The target is the AraC-type arabinose-binding/dimerisation domain-containing protein from Vibrio, possibly represented here by a single domain.

Target sequence: MNYAIEFKSEHHRHLFATARKRTLKHQLVIVRTGLALIKLGKQEFAVKPEQGFWIPQNCLTALTVLPHTQLERCDLSLRLKESFPSSSGYVTLTPLMSALCDKLAVTPAHSAAHNELLAVLKREITELEPSSLPNPLNDAINHWEKASKALPNEVYLALLVREAIKRQQSGVSKDAIVEALFAGNLAQCDQACEAIAGRIL

Starting minibinder sequence: GLTLEEVLEIVEELASKPGAKITRSYDEEDNTLQIIVEVPEIDEDGDEVFVTVQVVIQLSTGTVVDLQISIELLN

A model of the two together, with the target as the first chain:
Amino acid sequence: MNYAIEFKSEHHRHLFATARKRTLKHQLVIVRTGLALIKLGKQEFAVKPEQGFWIPQNCLTALTVLPHTQLERCDLSLRLKESFPSSSGYVTLTPLMSALCDKLAVTPAHSAAHNELLAVLKREITELEPSSLPNPLNDAINHWEKASKALPNEVYLALLVREAIKRQQSGVSKDAIVEALFAGNLAQCDQACEAIAGRIL
Amino acid sequence: GLTLEEVLEIVEELASKPGAKITRSYDEEDNTLQIIVEVPEIDEDGDEVFVTVQVVIQLSTGTVVDLQISIELLN
């Protein structure tokens, strides 16, 4: 059993969003198809297909995964003896890393073969060079309520539904959410939440 | 899902175990509290591990909005 490195490959049919929280492990997030958003502090970064994003441990972060997204995650213990990149940011997957992740996704977890693949992936991760690059999509996402025309409709709708759910969790009534976010149109709210999140408010 | 009371009972029980460590972090912007409990354990293979339970509580409503369990090697 290897607890120091964990790899997961998940398909998200519907919106998945975490609360903002500090991470306990280093994370490599990879999007194969679809879109994921990583919030670091107050700034949000879009991770597009075939992009990776590195998050060192103890970062205040939230993850949003849009519908129809294939997401891969590799969690690495801070107790590993290797030195990992200390800065967060986008990473380019090498052909080797991409092939390792493909093989890991179909290899039984906790098997000897899976552990051998993880050991190679760990070494590759130590050489990542995370970067912060200008991205117009990120600007639009960070101002999504005022910049909705700059976003693909699916992304805007996902952010709208995410906000609705966040307000509901914070105690705002459904009627108030419908009024504020859906112009009082209950049918539109229900349709959007069902399509994006797989359930109504 | 678990109520706040049920989660706090779980956290208290885990926190009472030998070697448990508890960390709390308040997020003023979201009005949430993150609680992390790390408990040293011995797994099926005899390896020393930490079992970590992480909870995020929305203080505005007293509800649990995130719950995660993970395992990490001790050394």

All structures and effects on binding described here are computed, not measured.

## Mutant 1: E12R+I71V

E12R+I71V ranks about level with the starting design, which remains the reference. Binder position 12, in helix 1, makes no lasting contact with the target as either Glu or Arg. On strand 4, binder Ile71 rests against target Tyr3, while Val, one carbon smaller, only grazes the ring. That bit of packing appears to contribute little.

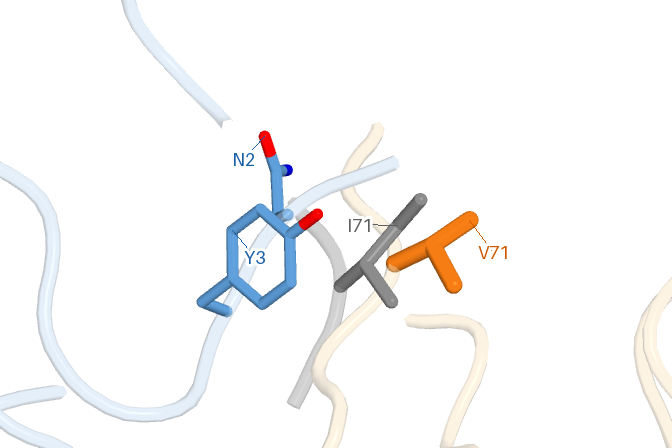
I71V beside target Asn2 and Tyr3, with the old side chain in gray, the new one in orange and target residues in blue. Dashes in these pictures mark polar contacts in a single prediction; only those that persist from model to model count as bonds in the text.

## Mutant 2: D43E+Q54M+D66M

The predicted effect of D43E+Q54M+D66M is negative, and the set is dropped. Binder Asp43, on strand 2, hydrogen-bonds to and packs against target Tyr3, but the longer Glu loses hold despite having the same charge. Binder Met66, on strand 4, still touches target Lys21 but cannot form the salt bridge that Asp made. These losses plausibly outweigh the gains, which include binder Met54 on strand 3 reaching target Leu24, though the substitutions cannot be judged separately.

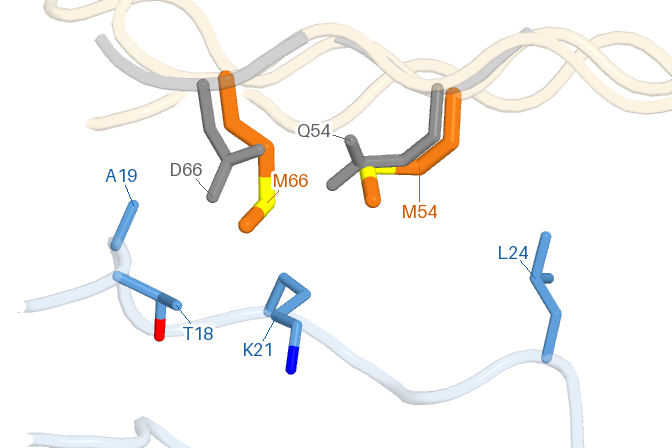
D66M and Q54M with target Thr18, Ala19, Lys21 and Leu24.

## Mutant 3: D43M+T61H

D43M+T61H ranks far worse and is discarded. The binder can no longer be placed reliably, so only the old contacts offer clues. Met lacks the carboxylate with which binder Asp43 engages target Tyr3. Binder Thr61, in a loop, hydrogen-bonds to the backbone of target Gln169 and lies against target Ser170, a close fit that a His ring might disturb.

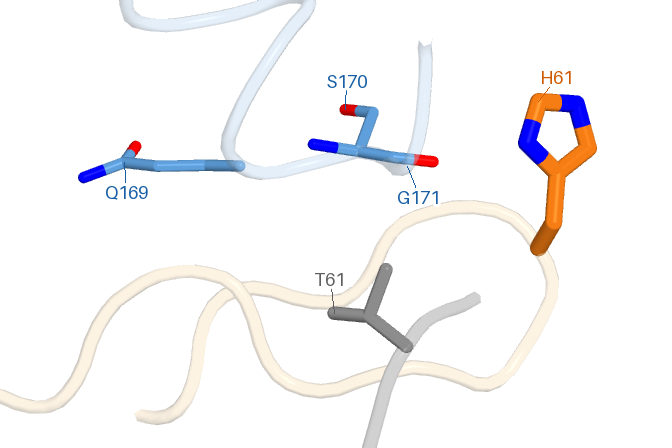
T61H laid onto the reference pose, near target Gln169, Ser170 and Gly171.

## Mutant 4: Q54L+L74A

Q54L+L74A is expected to enhance affinity and becomes the reference. Binder Gln54 hardly reaches target Lys21, whereas Leu packs against both Lys21 and Leu24 of the target. Lysine has a long hydrocarbon stem beneath its charge, so these residues can offer a nonpolar surface suited to Leu. Binder Asp66 also gains packing and a backbone hydrogen bond at target Ala19.

In the binder's terminal loop, Ala74 gives up only a faint contact with target Arg79. Leu54 is therefore the likelier contributor, although it is not tested alone.

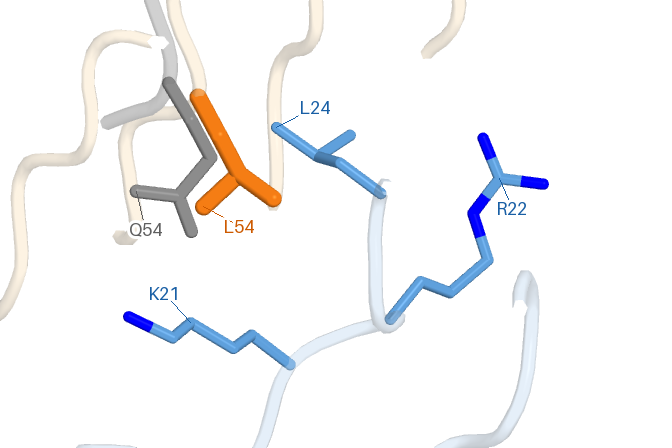
Q54L with target Lys21, Arg22 and Leu24.

## Mutant 5: F50W+V65W+Q68R

With F50W+V65W+Q68R the design ranks worse, so the reference stands. On strand 4, binder Gln68 hydrogen-bonds to target Lys21, and Arg instead puts a positive charge beside that lysine, a likely source of repulsion. Binder Trp50 lies against target Arg79 as Phe did, and binder Trp65 adds contacts with target Ala19 and the Gln169 backbone. However, binder Thr61 and Asp66 lose their hydrogen bonds to the target backbone, and binder Leu54 leaves target Leu24. New contacts may thus come at the expense of established ones.

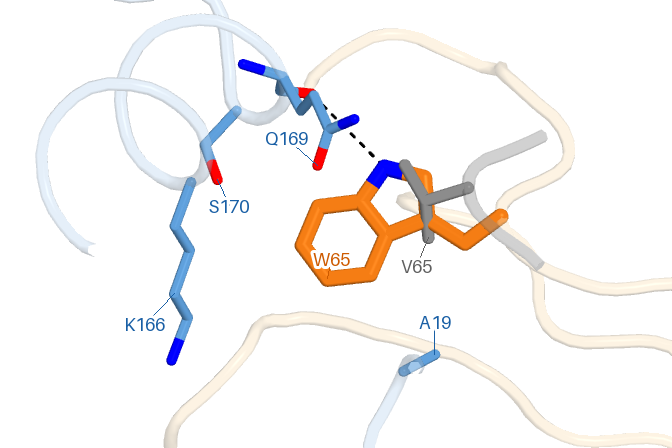
V65W among target Ala19, Lys166, Gln169 and Ser170.

## Mutant 6: S25E+T61S+Q68E

S25E+T61S+Q68E ranks better, and all three substitutions are carried forward. On strand 1, binder Ser25 has no stable partner, but Glu forms a salt bridge with target Arg22. Binder Glu68 turns the hydrogen bond with target Lys21 into a salt bridge while staying against target Leu24. Binder Ser61 retains the hydroxyl of Thr and its contacts with target Gln169 and Ser170. Matching acids to this basic stretch of the target is a reasonable explanation, though each substitution's share is unknown.

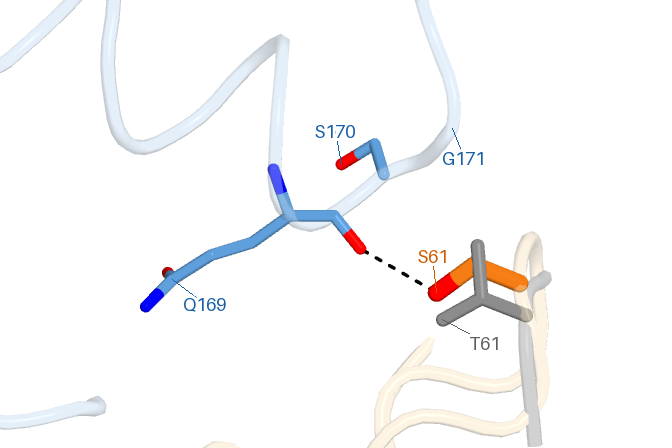
T61S next to target Gln169, Ser170 and Gly171.

## Mutant 7: D45Y+D66E

For D45Y+D66E the predicted effect is positive, making this mutant the reference. Binder Glu66 preserves the salt bridge to target Lys21 and the hydrogen bond to the backbone of target Ala19, and the longer side chain also reaches target Thr18. In a binder loop, Tyr45 gives up the hydrogen bond from Asp to the backbone of target Met1 and finds no replacement. The contacts suggest a benefit from Glu66 and offer no explanation for any from Tyr45.

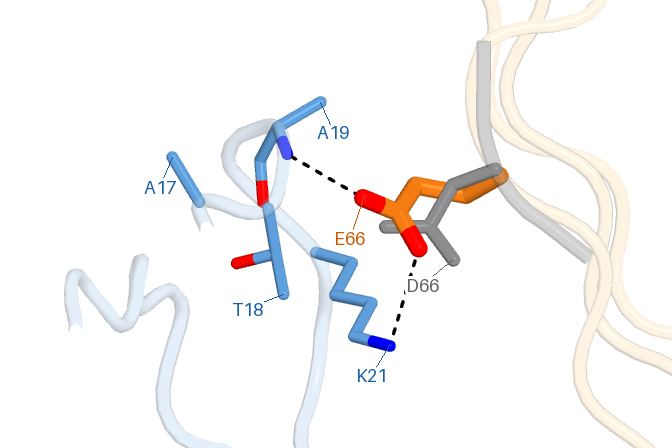
D66E with target Ala17, Thr18, Ala19 and Lys21.

## Mutant 8: Q34V+V65L

Q34V+V65L is expected to reduce affinity and is not kept. Binder Gln34, on strand 2, lies along target Arg22 and hydrogen-bonds to its backbone. The short, nonpolar Val side chain cannot make that bond and merely brushes target Arg20, while binder Ile36 loses target Leu24. Binder Leu65 adds packing against target Ala19, but any benefit seems too small to compensate.

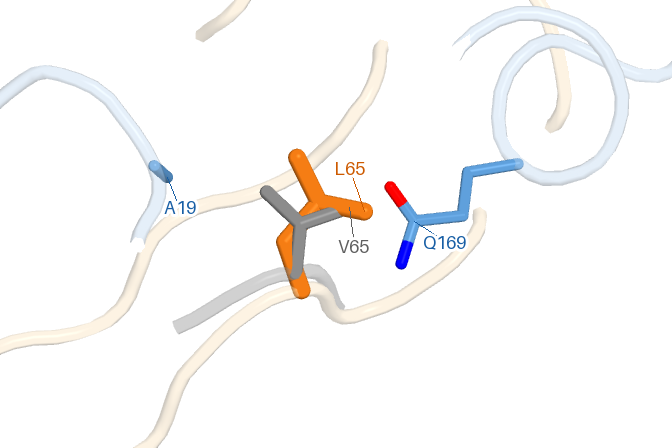
V65L beside target Ala19 and Gln169.

## Mutant 9: T52M+Q58S

The predicted effect of T52M+Q58S is neutral, leaving the reference unchanged. Both positions lie on binder strand 3. Met52 covers target Leu24 as Thr did, while the short Ser58 loses the hydrogen bond that Gln made to target Ser170. Either that bond matters little or new packing offsets its loss, such as that of binder Glu72 and Leu73 against target Arg79.

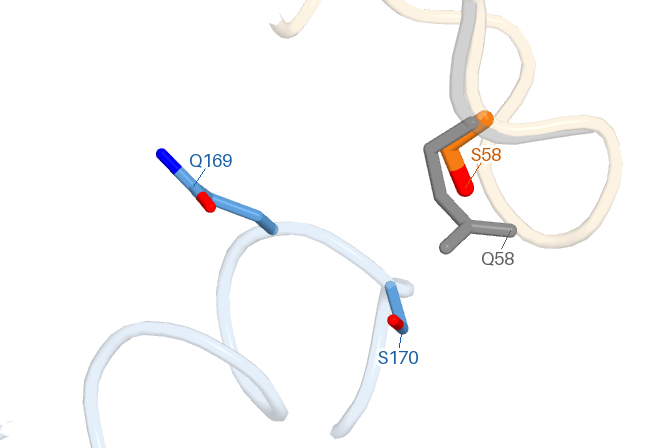
Q58S with target Gln169 and Ser170.

## Mutant 10: F50D+S61Q+I71V

F50D+S61Q+I71V has a strongly negative predicted effect and is set aside. The binder shifts on the target. Its Asp50, on strand 3, trades aromatic packing against target Arg79 for a salt bridge, while its Glu38 loses a bridge to the same arginine. Binder Gln61 parts from target Gln169 and Ser170, and binder Val71 from target Tyr3 and Lys25. Since I71V is tolerated in mutant 1, albeit in an earlier background, suspicion falls mainly on the other two substitutions.

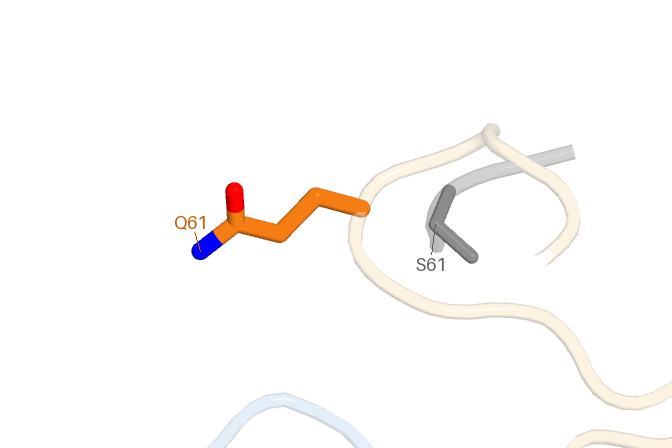
S61Q with the reference binder laid onto the new pose, where no target residue is near enough to be drawn.

## Mutant 11: D27L+E68W

D27L+E68W ranks about the same as the reference and is not adopted. On strand 1, binder Leu27 exchanges a salt bridge with target Arg20 for nonpolar contact with target Leu60. Binder Trp68 makes no persistent contact, and target Lys21 loses its salt bridges to binder positions 66 and 68. The contacts do not readily explain why this costs so little. The new packing may compensate, or these ion pairs may be worth little, as is common when water competes for them.

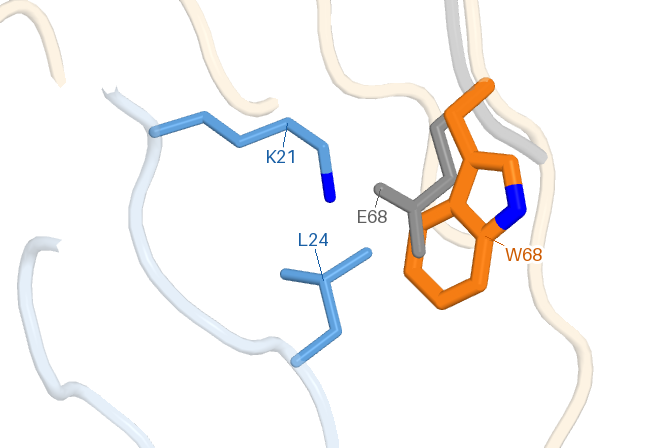
E68W near target Lys21 and Leu24.

## Mutant 12: V49I+L73Q

V49I+L73Q is expected to reduce affinity sharply, and the reference holds. The mutant yields no trustworthy model of the complex. In the reference, binder Val49 on strand 3 and Leu73 on strand 4 both press against target Tyr3, and Leu73 also meets target Met1. Polar Gln could weaken this hydrophobic cluster, and the larger Ile could crowd it.

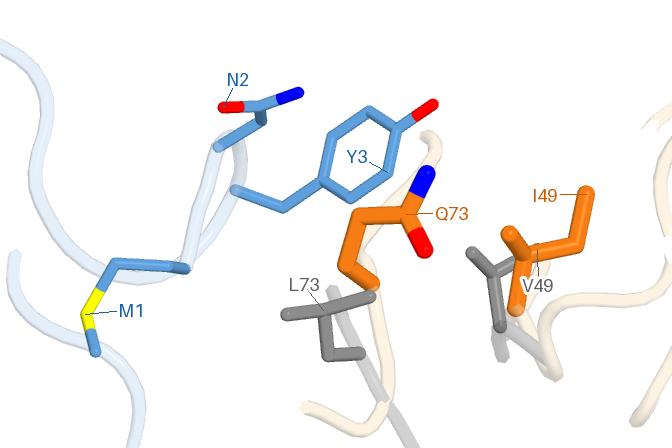
L73Q and V49I laid onto the reference pose, with target Met1, Asn2 and Tyr3.

## Mutant 13: L54D+S61T

L54D+S61T ranks far worse, and neither substitution is retained. Binder Thr61 makes the same contacts as Ser and was present in earlier references, which directs attention to position 54. Binder Asp54 still touches target Lys21 and Leu24 and even forms a salt bridge with the lysine. However, stripping water from a carboxylate is costly, and a charge may suit this partly nonpolar site poorly. The binder also loses the Asp43 hydrogen bond and Val49 packing at target Tyr3, along with Thr52 packing at target Leu24.

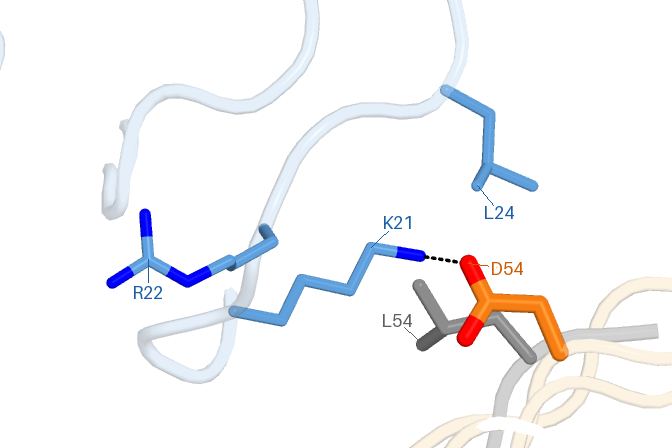
L54D with target Lys21, Arg22 and Leu24.

## Mutant 14: S61T+L73E

The predicted effect is negative for S61T+L73E, which is also dropped. Binder Glu73 stays against target Tyr3 but loses target Met1, consistent with the nonpolar preference suggested by mutant 12. Binder Thr61 keeps its own contacts, yet binder Val65 comes away from target Gln169, so a cost from S61T cannot be excluded.

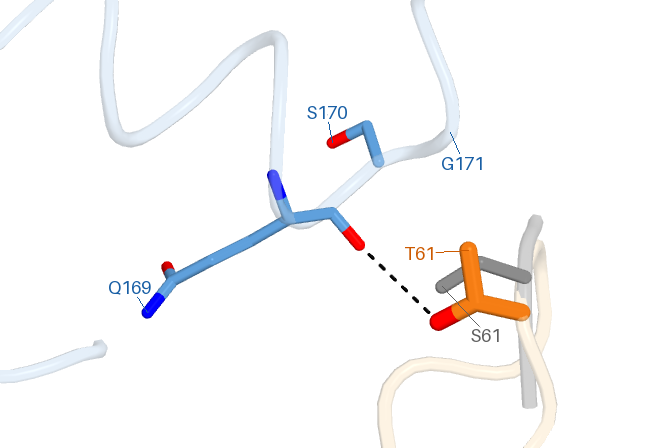
S61T beside target Gln169, Ser170 and Gly171.

## Mutant 15: E25Q+S61I

E25Q+S61I ranks far worse and does not replace the reference. No dependable binding arrangement emerges, so any explanation rests on the old contacts. Binder Gln25 lacks the charge that paired with target Arg22, and binder Ile61 puts a larger, nonpolar group where a hydroxyl met the backbone of target Gln169. His, Gln and Ile at binder position 61 all accompany large drops, although always alongside other substitutions.

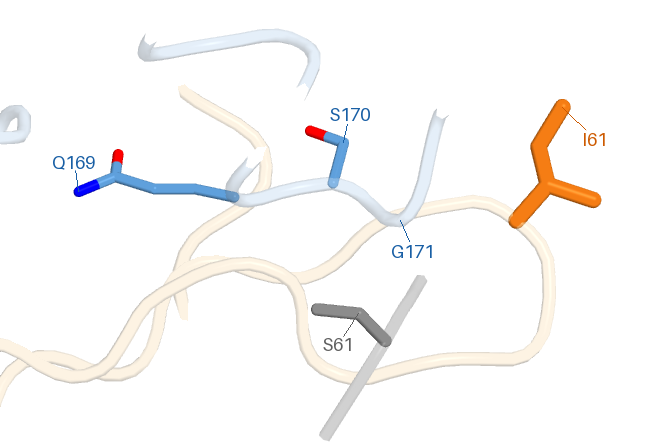
S61I laid onto the reference pose, near target Gln169, Ser170 and Gly171.

## The final design

The best design overall is mutant 7, which carries S25E+D45Y+Q54L+T61S+D66E+Q68E+L74A. It ranks far better than the start, and its interface is predicted with confidence.

Final sequence: GLTLEEVLEIVEELASKPGAKITREYDEEDNTLQIIVEVPEIDEYGDEVFVTVLVVIQLSSGTVVELEISIELAN

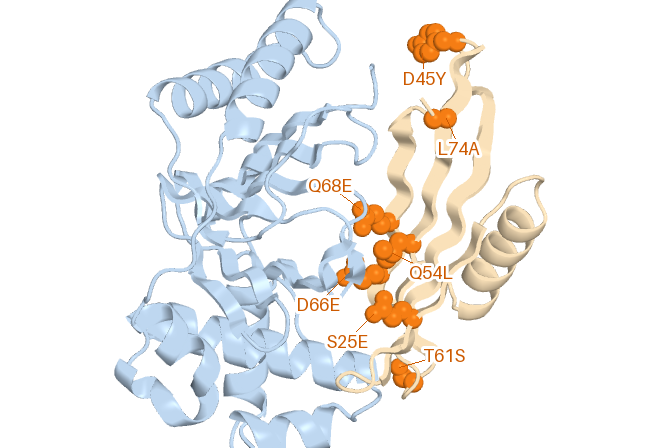
The final complex, with the target in pale blue, the binder in pale orange and side chains that differ from the start as orange spheres.

## What the target wants from a binder

Because every mutant combines substitutions, preferences at single positions are inferences. Along target Arg20 to Leu24, the predictions favor nonpolar packing surrounded by acids: binder Leu54 against target Lys21 and Leu24, with Glu at binder positions 25, 66 and 68, and binder Gln34 bonding to the target backbone.

At the target's N-terminus, they favor binder Asp43 as a hydrogen-bond partner for target Tyr3, with hydrophobic binder Val49 and Leu73 against the ring. Binder Phe50 is best kept against target Arg79. At target Gln169 and Ser170, they favor a small hydroxyl side chain at binder position 61, Ser in the best design.

Binder positions 27, 52, 58, 68 and 71 tolerate some change. The predictions argue against a positive charge at binder position 68, an acid at 54, polar residues at 73, bulkier ones at 61 or 65, and replacing Gln34 or Asp43.